# Nanobody swaps against ParB from Enterobacterales

The starting design is a 119-residue nanobody (VHH) modelled against a largely helical surface of protein ParB from Enterobacterales. All structures and binding effects described here come from computation, not experiment.

Target sequence: MAGFVFCGVNTSHAADTYRVVRVLDGDTIEILVNARPARIRLADIDAPEKKQPFGQRSRQFLTSLVGGKEVSLSGDKHDRYGRILGRVFVKGRDNECMKYMEKTDLCTRAYYVNEEMVKAGLAWAYRYKGKVTSPNMEHLEIEARAERRGLWSAPAIEPWRWRQSTKG

Starting nanobody: QVQLVESGGGLVQAGGTLKLSCAASGSIISTYTVAWYRQAPGKQRELVASISSSGSTNYADSVKGRFTISKDNAENTLYLRMNSLKPEDTAVYYCKARYSGPFTEYTYWGQGTQVTVSS

Backbone model:
């Protein structure tokens, strides 16, 4: 469905949610908007490419966060490929709350999925012309690297360099 | 490496005041639940006060009204202001940061700073 217009996404409130029907890689998901698929690129992060080391782990982690679940979105900008650049949020258990009380059905919160990917060491902070687009994502990347999470547990090649080195 | 470094401990007379600081690396203070714990000799480590990433605070009953937890996200620093100190407050005080995500959990501890309250 080339040229699908992503209308009806309300970026003003968390009340509007969309079901995730596919996770394509570590920074791209497919949601349903009015029963039609739309592709969302996770803003401010850059996941390893599918065939790159950690590419499958990055995708699997994102799938665990959002697969088959309802997500909310913030952002309406598009990348150079026409995908919507989005901040993705998913409701889940508030595990801090869970540790203190038996009220498990009251212990919920929203998780910022883009940040979870970087925090776990399964995506880089996105860089445009060498500069990060989100200082907060850079701080999370530094933490993940210092703790040798995911990508940082082994020598890693940046996705932009991987794309150039494997370009057909 | 992520580090939490406490300072501001020392010897103080009963009724006195101390302010502890915990300097953190990265964005720990703004994104984690951060807390002060203390451990007296021969006792188990116990929670003194905590402050969530959104600013919600919790205090042990033994310190309510006397201690105040606060933080500075820009300076990436956690504080504990301790007023009306008692000999029973004598302990090593530890800074802790905890993040409990949907599938991930990260915990960091500082090295501790000694607080000694003499009568």
């Amino acid at each position: 469905m080339a040229g699908f217009v992503f209308c009806g996404v309300n970026t003003s409130h968390a009340a509007d949610t969309y079901r995730v029907v596919r996770v394509l890689d570590g920074d791209t998901i497919e949601i349903l908007v009015n029963a039609r698929p739309a592709r969302i690129r996770l803003a401010d992060i850059d996941a390893p490419e599918k065939k790159q080391p950690f590419g499958q782990r990055s995708r699997q982690f994102l799938t665990s966060l959002v697969g088959g679940k309802e997500v909310s979105l913030s952002g309406d900008k598009h990348d150079r490929y026409g995908r919507i650049l989005g901040r993705v949020f998913v409701k889940g258990r508030d595990n801090e709350c869970m540790k203190y009380m038996e009220k498990t059905d009251l212990c919920t919160r929203a998780y910022y999925v883009n940040e979870e990917m970087v925090k776990a060491g399964l995506a880089w902070a996105y860089r445009y012309k060498g500069k990060v687009t989100s200082p907060n994502m850079e701080h999370l990347e530094i933490e993940a690297r210092a703790e040798r999470r995911g990508l940082w547990s082994a020598p890693a090649i940046e996705p932009w360099r991987w794309r150039q080195s494997t370009k057909g | 490496q992520v580090q939490l470094v406490e300072s501001g401990g020392g010897l103080v007379q009963a009724g006195g005041t101390l302010k502890l600081s915990c300097a953190a690396s990265g964005s720990i203070i703004s994104t984690y639940t951060v807390a002060w714990y203390r451990q007296a000799p021969g006792k188990q480590r116990e929670l003194v006060a905590s402050i969530s990433s959104s600013g919600s605070t919790n205090y042990a009953d033994s310190v309510k009204g006397r201690f105040t937890i606060s933080k500075d996200n820009a300076e990436n620093t956690l504080y504990l202001r301790m007023n009306s100190l008692k000999p029973e407050d004598t302990a090593v005080y530890y800074c802790k940061a905890r993040y409990s995500g949907p599938f991930t959990e990260y915990t960091y501890w500082g090295q501790g700073t000694q607080v000694t309250v003499s009568s």

Numbering runs sequentially along each chain, not by an antibody scheme. The nanobody's CDR3 makes most of the contacts, with its tip on ParB's Phe61, Leu65 and Tyr111 and its flanks against charged residues. CDR1 and framework Val2 reach ParB's Glu143 and Glu147, respectively.

Every swap is in the nanobody. Each mutant is built on and compared with the baseline, the best design up to that point.

## Tyr106→Phe

Tyr106 in CDR3 rests against ParB's Lys119 and Arg149. Removing its hydroxyl is predicted to diminish binding, and the mutant has no reliable pose. The hydroxyl may suit these charged neighbours, but no hydrogen bond is seen that would explain the loss.

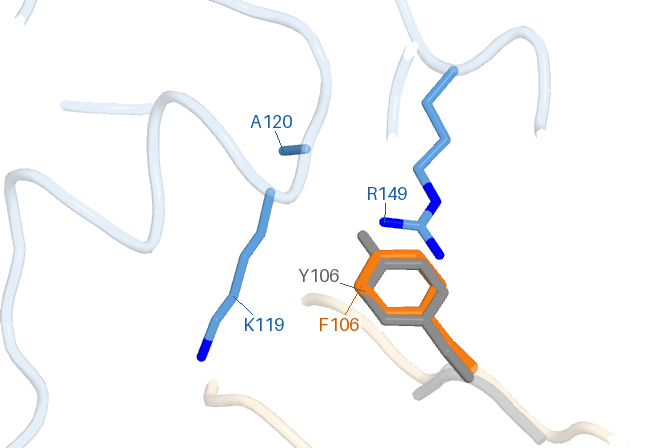
Tyr106→Phe, with the old side chain in gray, the new one in orange and ParB's Lys119, Ala120 and Arg149 in blue. Here and below, any dashes link polar atoms that lie close in one sampled model; a bond that most other predictions lack is treated as absent in the text.

## Ser27→Asp

Ser27 in CDR1 only grazes ParB's Asn136, His139 and Leu140. With Asp here, predicted affinity decreases sharply and the placement becomes uncertain. Such light contacts do not explain the drop, though nearby acids on ParB may repel the added charge.

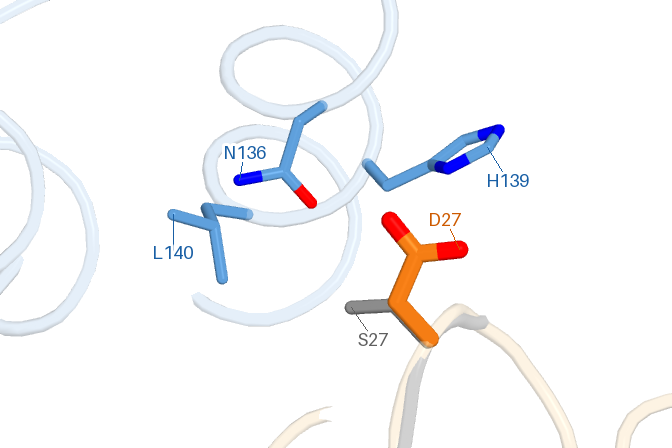
Ser27→Asp overlaid on the baseline pose, near ParB's Asn136, His139 and Leu140.

## Tyr99→Trp and Pro102→Gly

In CDR3, Tyr99 hydrogen-bonds to ParB's Glu116 and lies against it and Lys119, while Pro102 sits on ParB's Leu65 and Tyr111. The double mutant badly underperforms in silico, without a dependable pose. Trp lacks the hydroxyl and Gly loosens the loop, so either could be responsible.

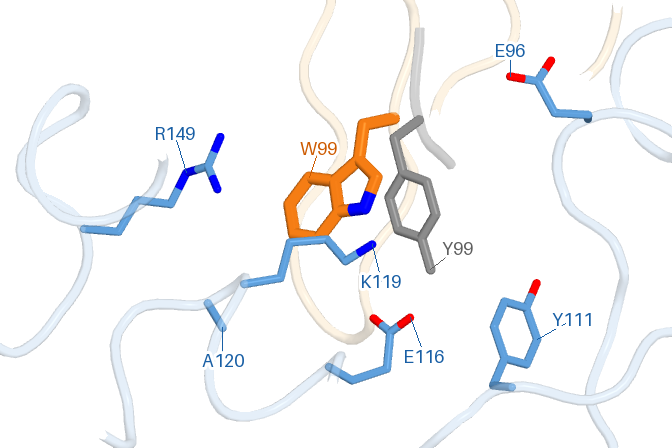
Tyr99→Trp from the double mutant, overlaid on the baseline pose near ParB's Glu116 and Lys119.

## Pro102→Ile

This swap puts a branched hydrophobic side chain where proline meets ParB's Leu65 and Tyr111. It is predicted to diminish binding greatly, and no convincing complex emerges. Hydrophobicity alone seems insufficient, perhaps because proline also shapes the CDR3 turn.

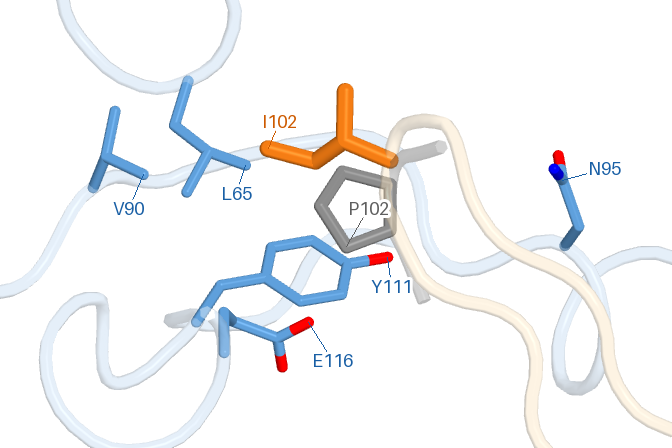
Pro102→Ile beside ParB's Leu65, Tyr111 and Glu116.

## Tyr99→Trp

Here Trp alone replaces the tyrosine that touches ParB's Glu116 and Lys119. Predicted affinity decreases steeply, and the pose is again unreliable. This swap is therefore damaging even with Pro102 intact, probably because the larger ring cannot reproduce tyrosine's fit and hydrogen bond to Glu116.

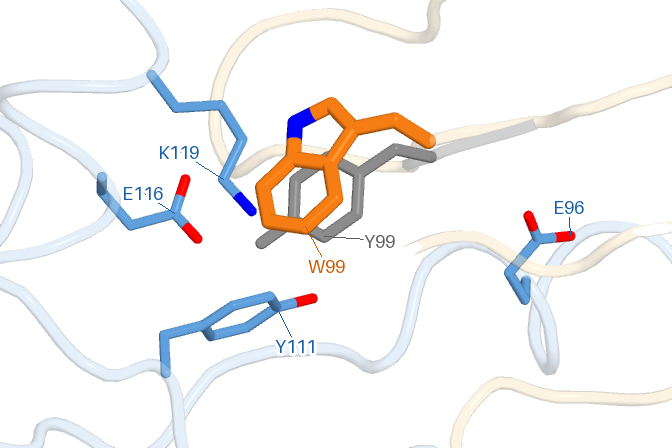
Tyr99→Trp overlaid on the baseline pose, with ParB's Glu96, Tyr111, Glu116 and Lys119.

## Tyr106→Asp

An acid replaces the ring lying against ParB's Lys119 and Arg149. The mutant underperforms by a wide margin in silico and cannot be placed with confidence. Although both neighbours are positive, a short carboxylate apparently cannot make up for the ring's broad contact.

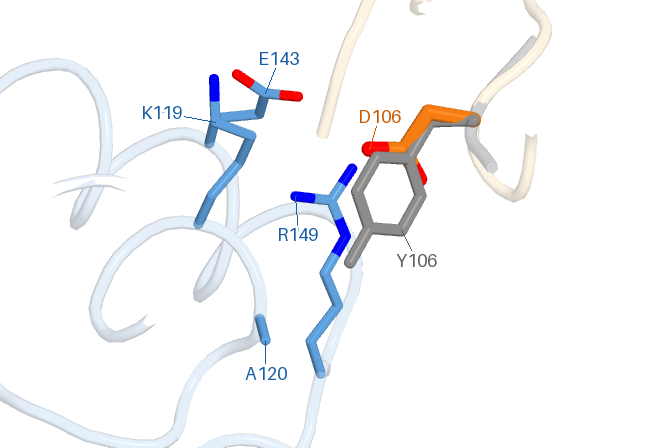
Tyr106→Asp overlaid on the baseline pose, near ParB's Lys119, Glu143 and Arg149.

## Gly101→Tyr and Thr104→Asn

Near the CDR3 tip, Gly101 makes a backbone hydrogen bond to ParB's Asn95, and Thr104 touches ParB's Phe61. Together the swaps are predicted to diminish binding severely, leaving the pose in doubt. Tyr may crowd the turn and Asn may be too polar beside Phe61, but their effects cannot be separated.

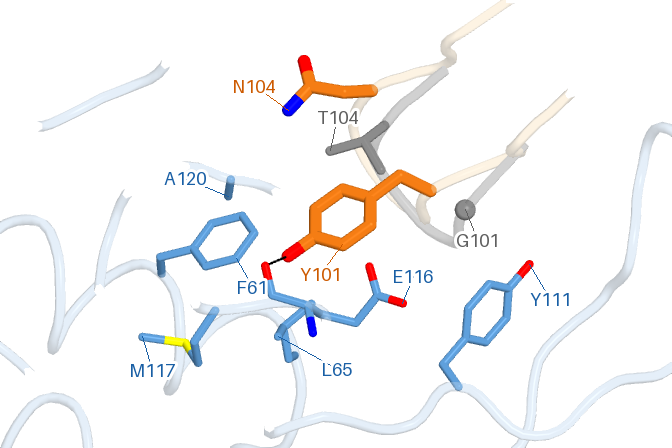
Gly101→Tyr and Thr104→Asn among ParB's Phe61, Leu65, Tyr111 and Glu116.

## Tyr106→Glu

Glu offers a longer acid than Asp in place of the ring against ParB's Lys119 and Arg149. Predicted affinity decreases markedly, with no trustworthy pose. Extra reach does not help, which suggests that packing matters more here than opposite charge.

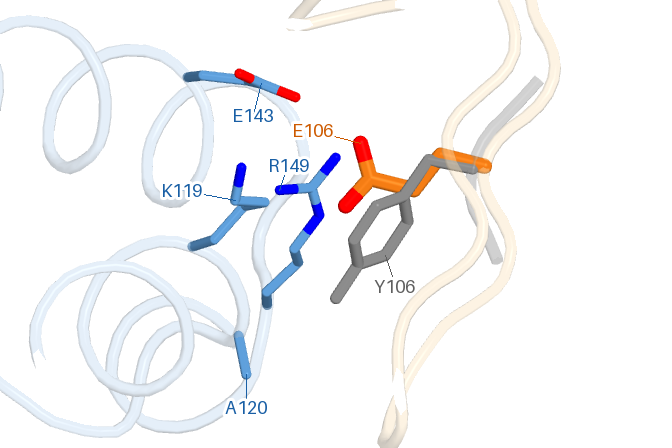
Tyr106→Glu overlaid on the baseline pose, near ParB's Lys119, Glu143 and Arg149.

## Tyr32→Phe

Tyr32 in CDR1 leans on ParB's Glu143 and hydrogen-bonds to it. The Phe mutant heavily underperforms in silico, and its position is unresolved. Since only the hydroxyl is removed, losing that hydrogen bond is the likely cause.

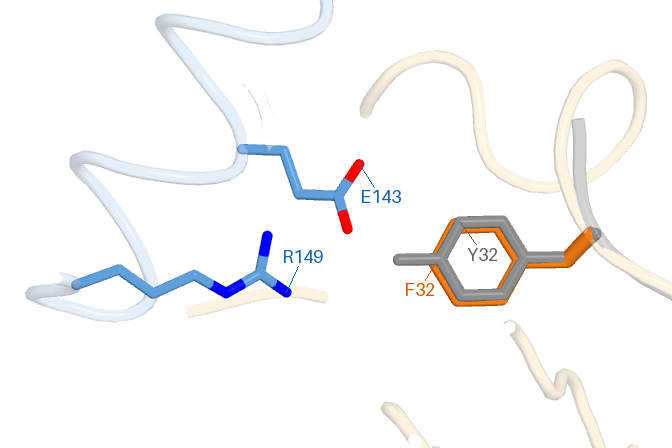
Tyr32→Phe overlaid on the baseline pose, beside ParB's Glu143 and Arg149.

## Pro102→Ser

A small polar residue replaces the proline on ParB's Leu65 and Tyr111. Predicted affinity decreases greatly, and no firm pose is found. Ser probably gives up both the nonpolar contact and the backbone restraint.

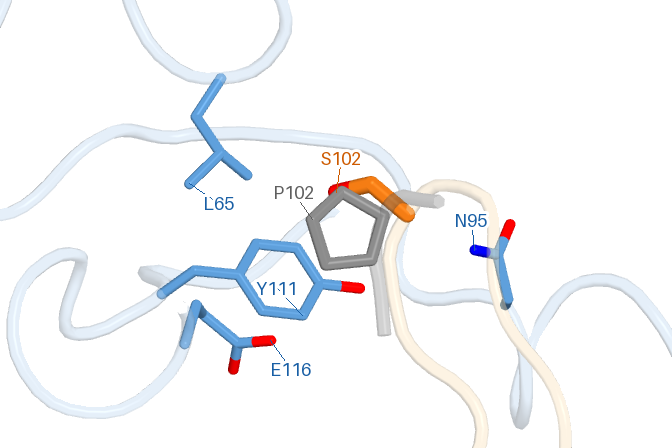
Pro102→Ser overlaid on the baseline pose, with ParB's Leu65, Asn95, Tyr111 and Glu116.

## Arg98→Pro and Ser100→Glu

In CDR3, Arg98 forms a salt bridge with ParB's Glu96 and a hydrogen bond with ParB's Tyr100, while sitting near the like-charged Lys99. The nanobody's Ser100 touches ParB's Asn95 and Glu96. The pair of swaps is predicted to diminish binding drastically, and the pose is uncertain. Pro cannot make arginine's polar contacts and may distort the loop's base, while Glu may fit poorly. Neither can be singled out.

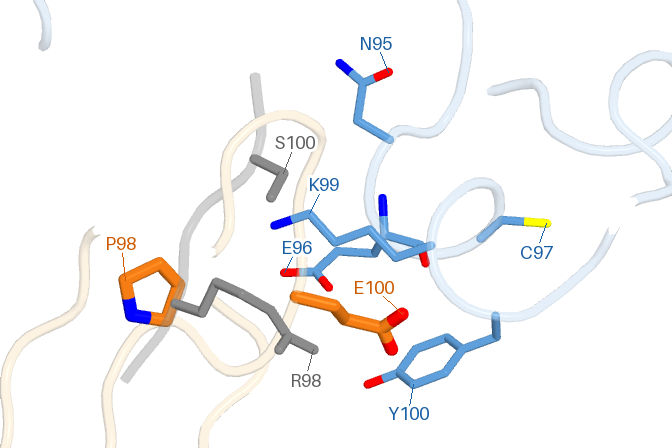
Arg98→Pro and Ser100→Glu overlaid on the baseline pose, near ParB's Asn95, Glu96, Lys99 and Tyr100.

## Phe103→Ile

Phe103, at the CDR3 tip, lies on ParB's Phe61, Ser64 and Leu65. The Ile mutant outperforms in silico and becomes the baseline. Ile touches the same residues, so the contacts alone do not explain the gain. A compact, branched side chain may simply fit this helix face better.

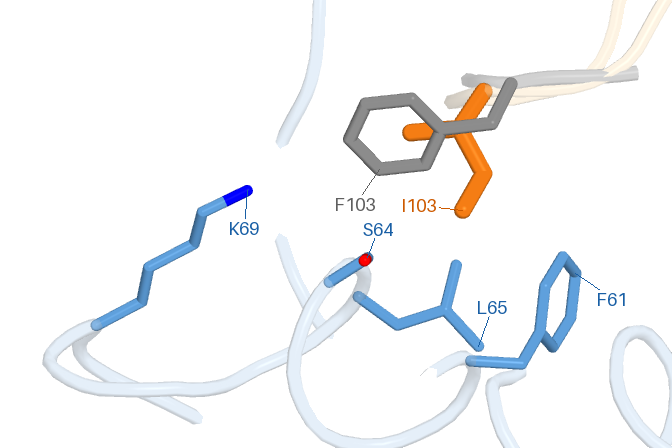
Phe103→Ile against ParB's Phe61, Ser64 and Leu65.

## Pro102→Ile

With Ile103 beside it, Pro102 touches ParB's Glu116 as well as Leu65 and Tyr111. Swapping it for Ile in this setting is predicted to diminish binding strongly, and confidence in the pose is lost. The repeated result supports a need for proline's particular geometry.

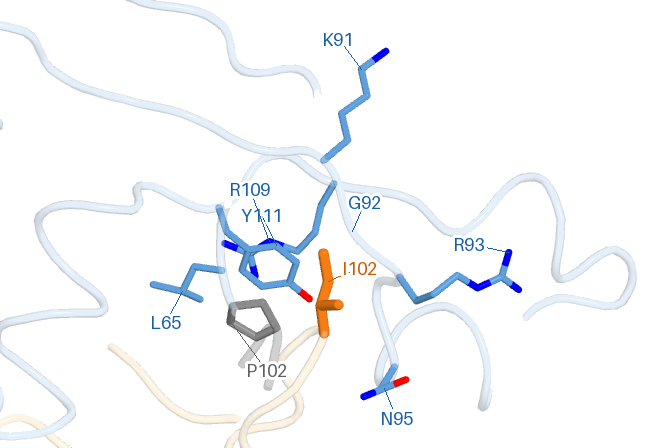
Pro102→Ile overlaid on the baseline pose, near ParB's Leu65, Asn95 and Tyr111.

## Thr104→Leu and Tyr106→Phe

In the baseline, Thr104 just brushes ParB's Phe61, and Tyr106 rests on ParB's Lys119 and Arg149. The combination is predicted to boost binding, and both swaps carry forward.

Leu104 reaches ParB's Phe61, Lys119 and Ala120, while Phe106 keeps only Arg149. The nanobody's Tyr99 gains a hydrogen bond to ParB's Lys119, its Ser100 switches hydrogen-bond partner from Glu96 to Asn95, and its Val2 touches Glu143. Leu may fill a nonpolar gap and take over the Lys119 contact. That would explain why Phe106 is tolerated here despite underperforming in the starting design, but neither swap is tested alone on this baseline.

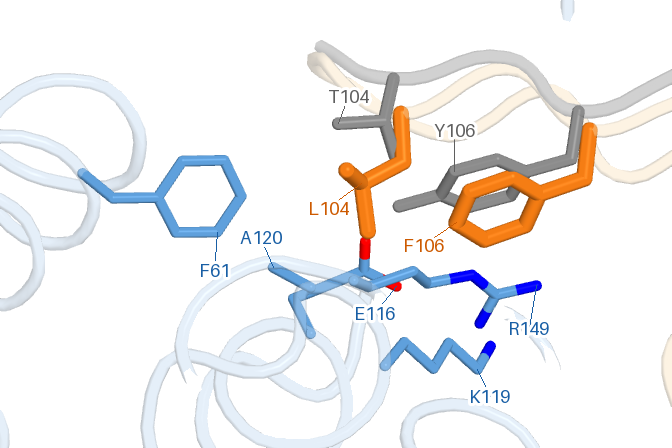
Thr104→Leu and Tyr106→Phe with ParB's Phe61, Lys119, Ala120 and Arg149.

## Ser100→Asp

The nanobody's Ser100 now hydrogen-bonds to ParB's Asn95. With Asp in its place, predicted affinity increases, making this mutant the baseline.

Asp100 lies against Asn95 and forms a salt bridge with ParB's Lys99, which probably outweighs the lost hydrogen bond and the nearness of ParB's Glu96. Elsewhere, Ser27 settles against ParB's His139, Ile28 touches Glu143 and Tyr108 hydrogen-bonds to it, while Val2 loses that contact. The earlier Glu100 came paired with Pro98, so it does not show that acids are unsuitable here.

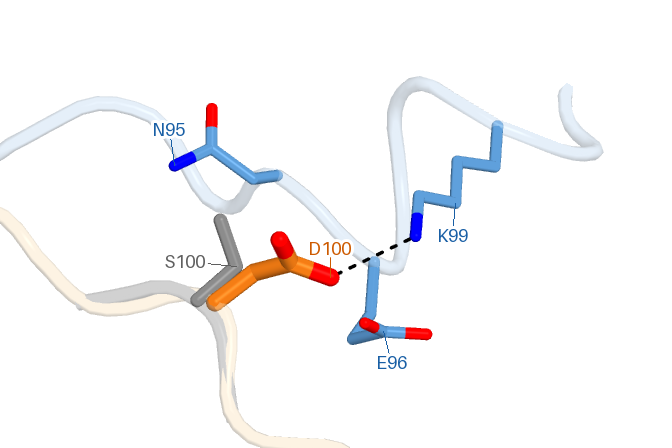
Ser100→Asp beside ParB's Asn95, Glu96 and Lys99.

## Ile103→Val

Ile103 covers ParB's Phe61, Ser64 and Leu65. Shortening it to Val leaves predicted affinity about the same, and the baseline keeps Ile. Val retains Phe61 and Leu65 but loses Ser64, suggesting that the hydrophobic contacts are the ones that matter.

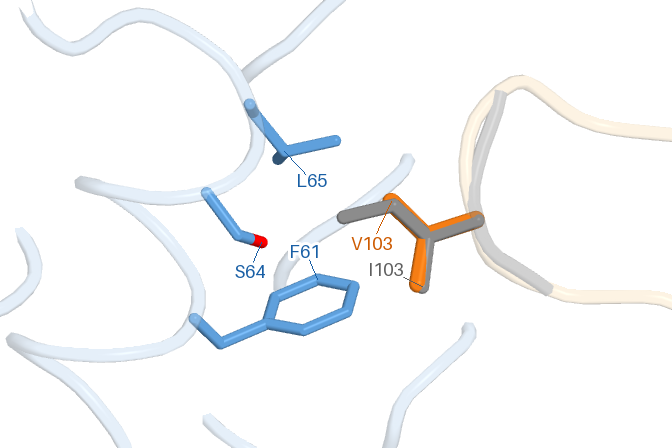
Ile103→Val against ParB's Phe61, Ser64 and Leu65.

## Asp100→Ser and Phe106→Leu

Asp100 pairs with ParB's Lys99 and touches Asn95, while Phe106 lies on ParB's Arg149. This mutant underperforms substantially in silico.

Ser100 regains its hydrogen bond to Asn95 but cannot form the salt bridge, and Leu106 still touches Arg149. The Ser27 and Ile28 contacts disappear, as does Tyr99's hydrogen bond to ParB's Lys119. Undoing the favorable Asp swap likely explains part of the drop. Losing a flat ring against arginine may add to it.

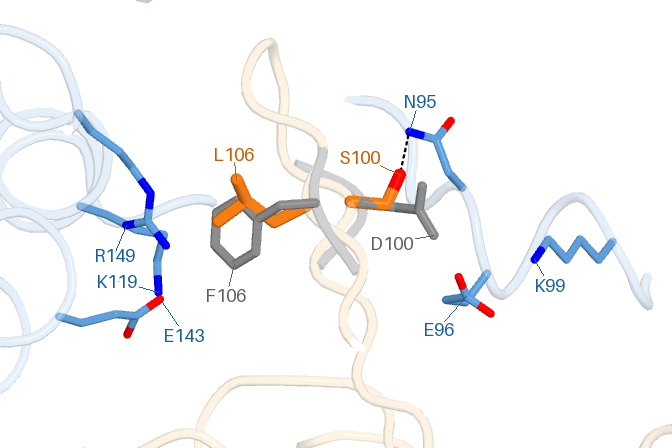
Asp100→Ser and Phe106→Leu with ParB's Asn95, Glu96, Lys99 and Arg149.

## Tyr108→Gln

Tyr108, at the end of CDR3, hydrogen-bonds to ParB's Glu143 and Arg149 and lies against Glu143 and Glu147. Gln is predicted to diminish binding sharply and yields no credible pose. It can form hydrogen bonds, but probably lacks the reach and rigid surface needed to span these residues.

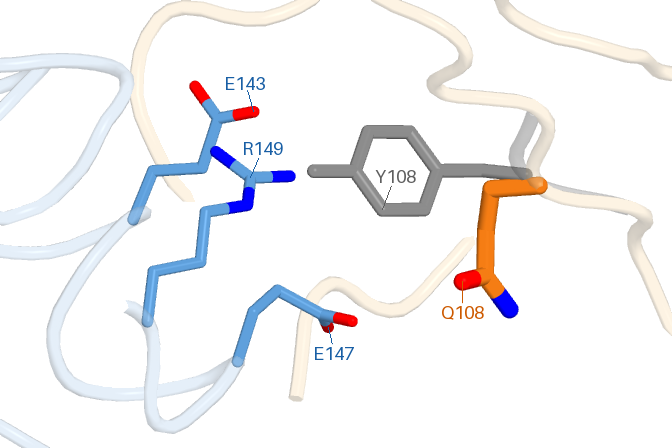
Tyr108→Gln overlaid on the baseline pose, with ParB's Glu143, Glu147 and Arg149.

## The resulting design

The best design carries Ser100→Asp, Phe103→Ile, Thr104→Leu and Tyr106→Phe. It far outperforms the start in silico, and its interface is predicted with confidence.

Final nanobody: QVQLVESGGGLVQAGGTLKLSCAASGSIISTYTVAWYRQAPGKQRELVASISSSGSTNYADSVKGRFTISKDNAENTLYLRMNSLKPEDTAVYYCKARYDGPILEFTYWGQGTQVTVSS

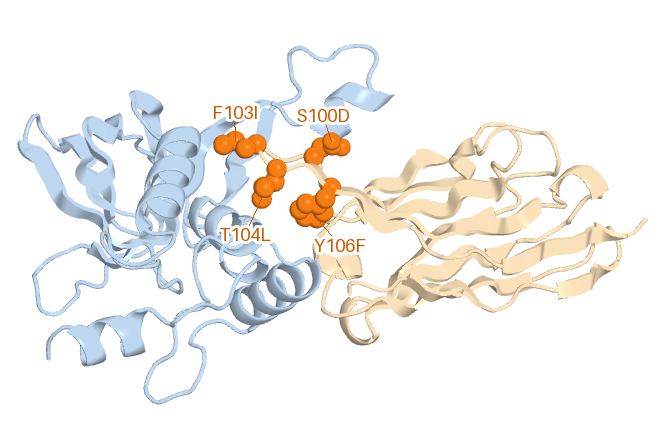
The final complex, with ParB in pale blue, the nanobody in pale orange and the side chains that differ from the start as orange spheres.

## What ParB wants from a binder

The predictions favor a compact hydrophobic CDR3 tip on ParB's Phe61, Leu65 and Tyr111. In the nanobody, that means Pro at 102 and Ile or Val at 103. Leu104 extends the contact to ParB's Ala120, though its support comes only in combination with Phe106.

Around this patch, they favor the nanobody's tyrosines as hydrogen-bonding anchors: Tyr99 against ParB's Glu116 and Lys119, Tyr32 against Glu143, and Tyr108 between Glu143 and Arg149. Nanobody position 106 appears to need an aromatic ring on Arg149, and position 100 does best with Asp facing ParB's Lys99.

They disfavor acids at nanobody positions 27 and 106, replacement of Pro102, and Phe at 32, Trp at 99 or Gln at 108. Arg98 and Gly101 are safest kept, although each is changed only in a double mutant. A nearby opposite charge is not enough to justify a swap, especially one that removes a well-seated ring.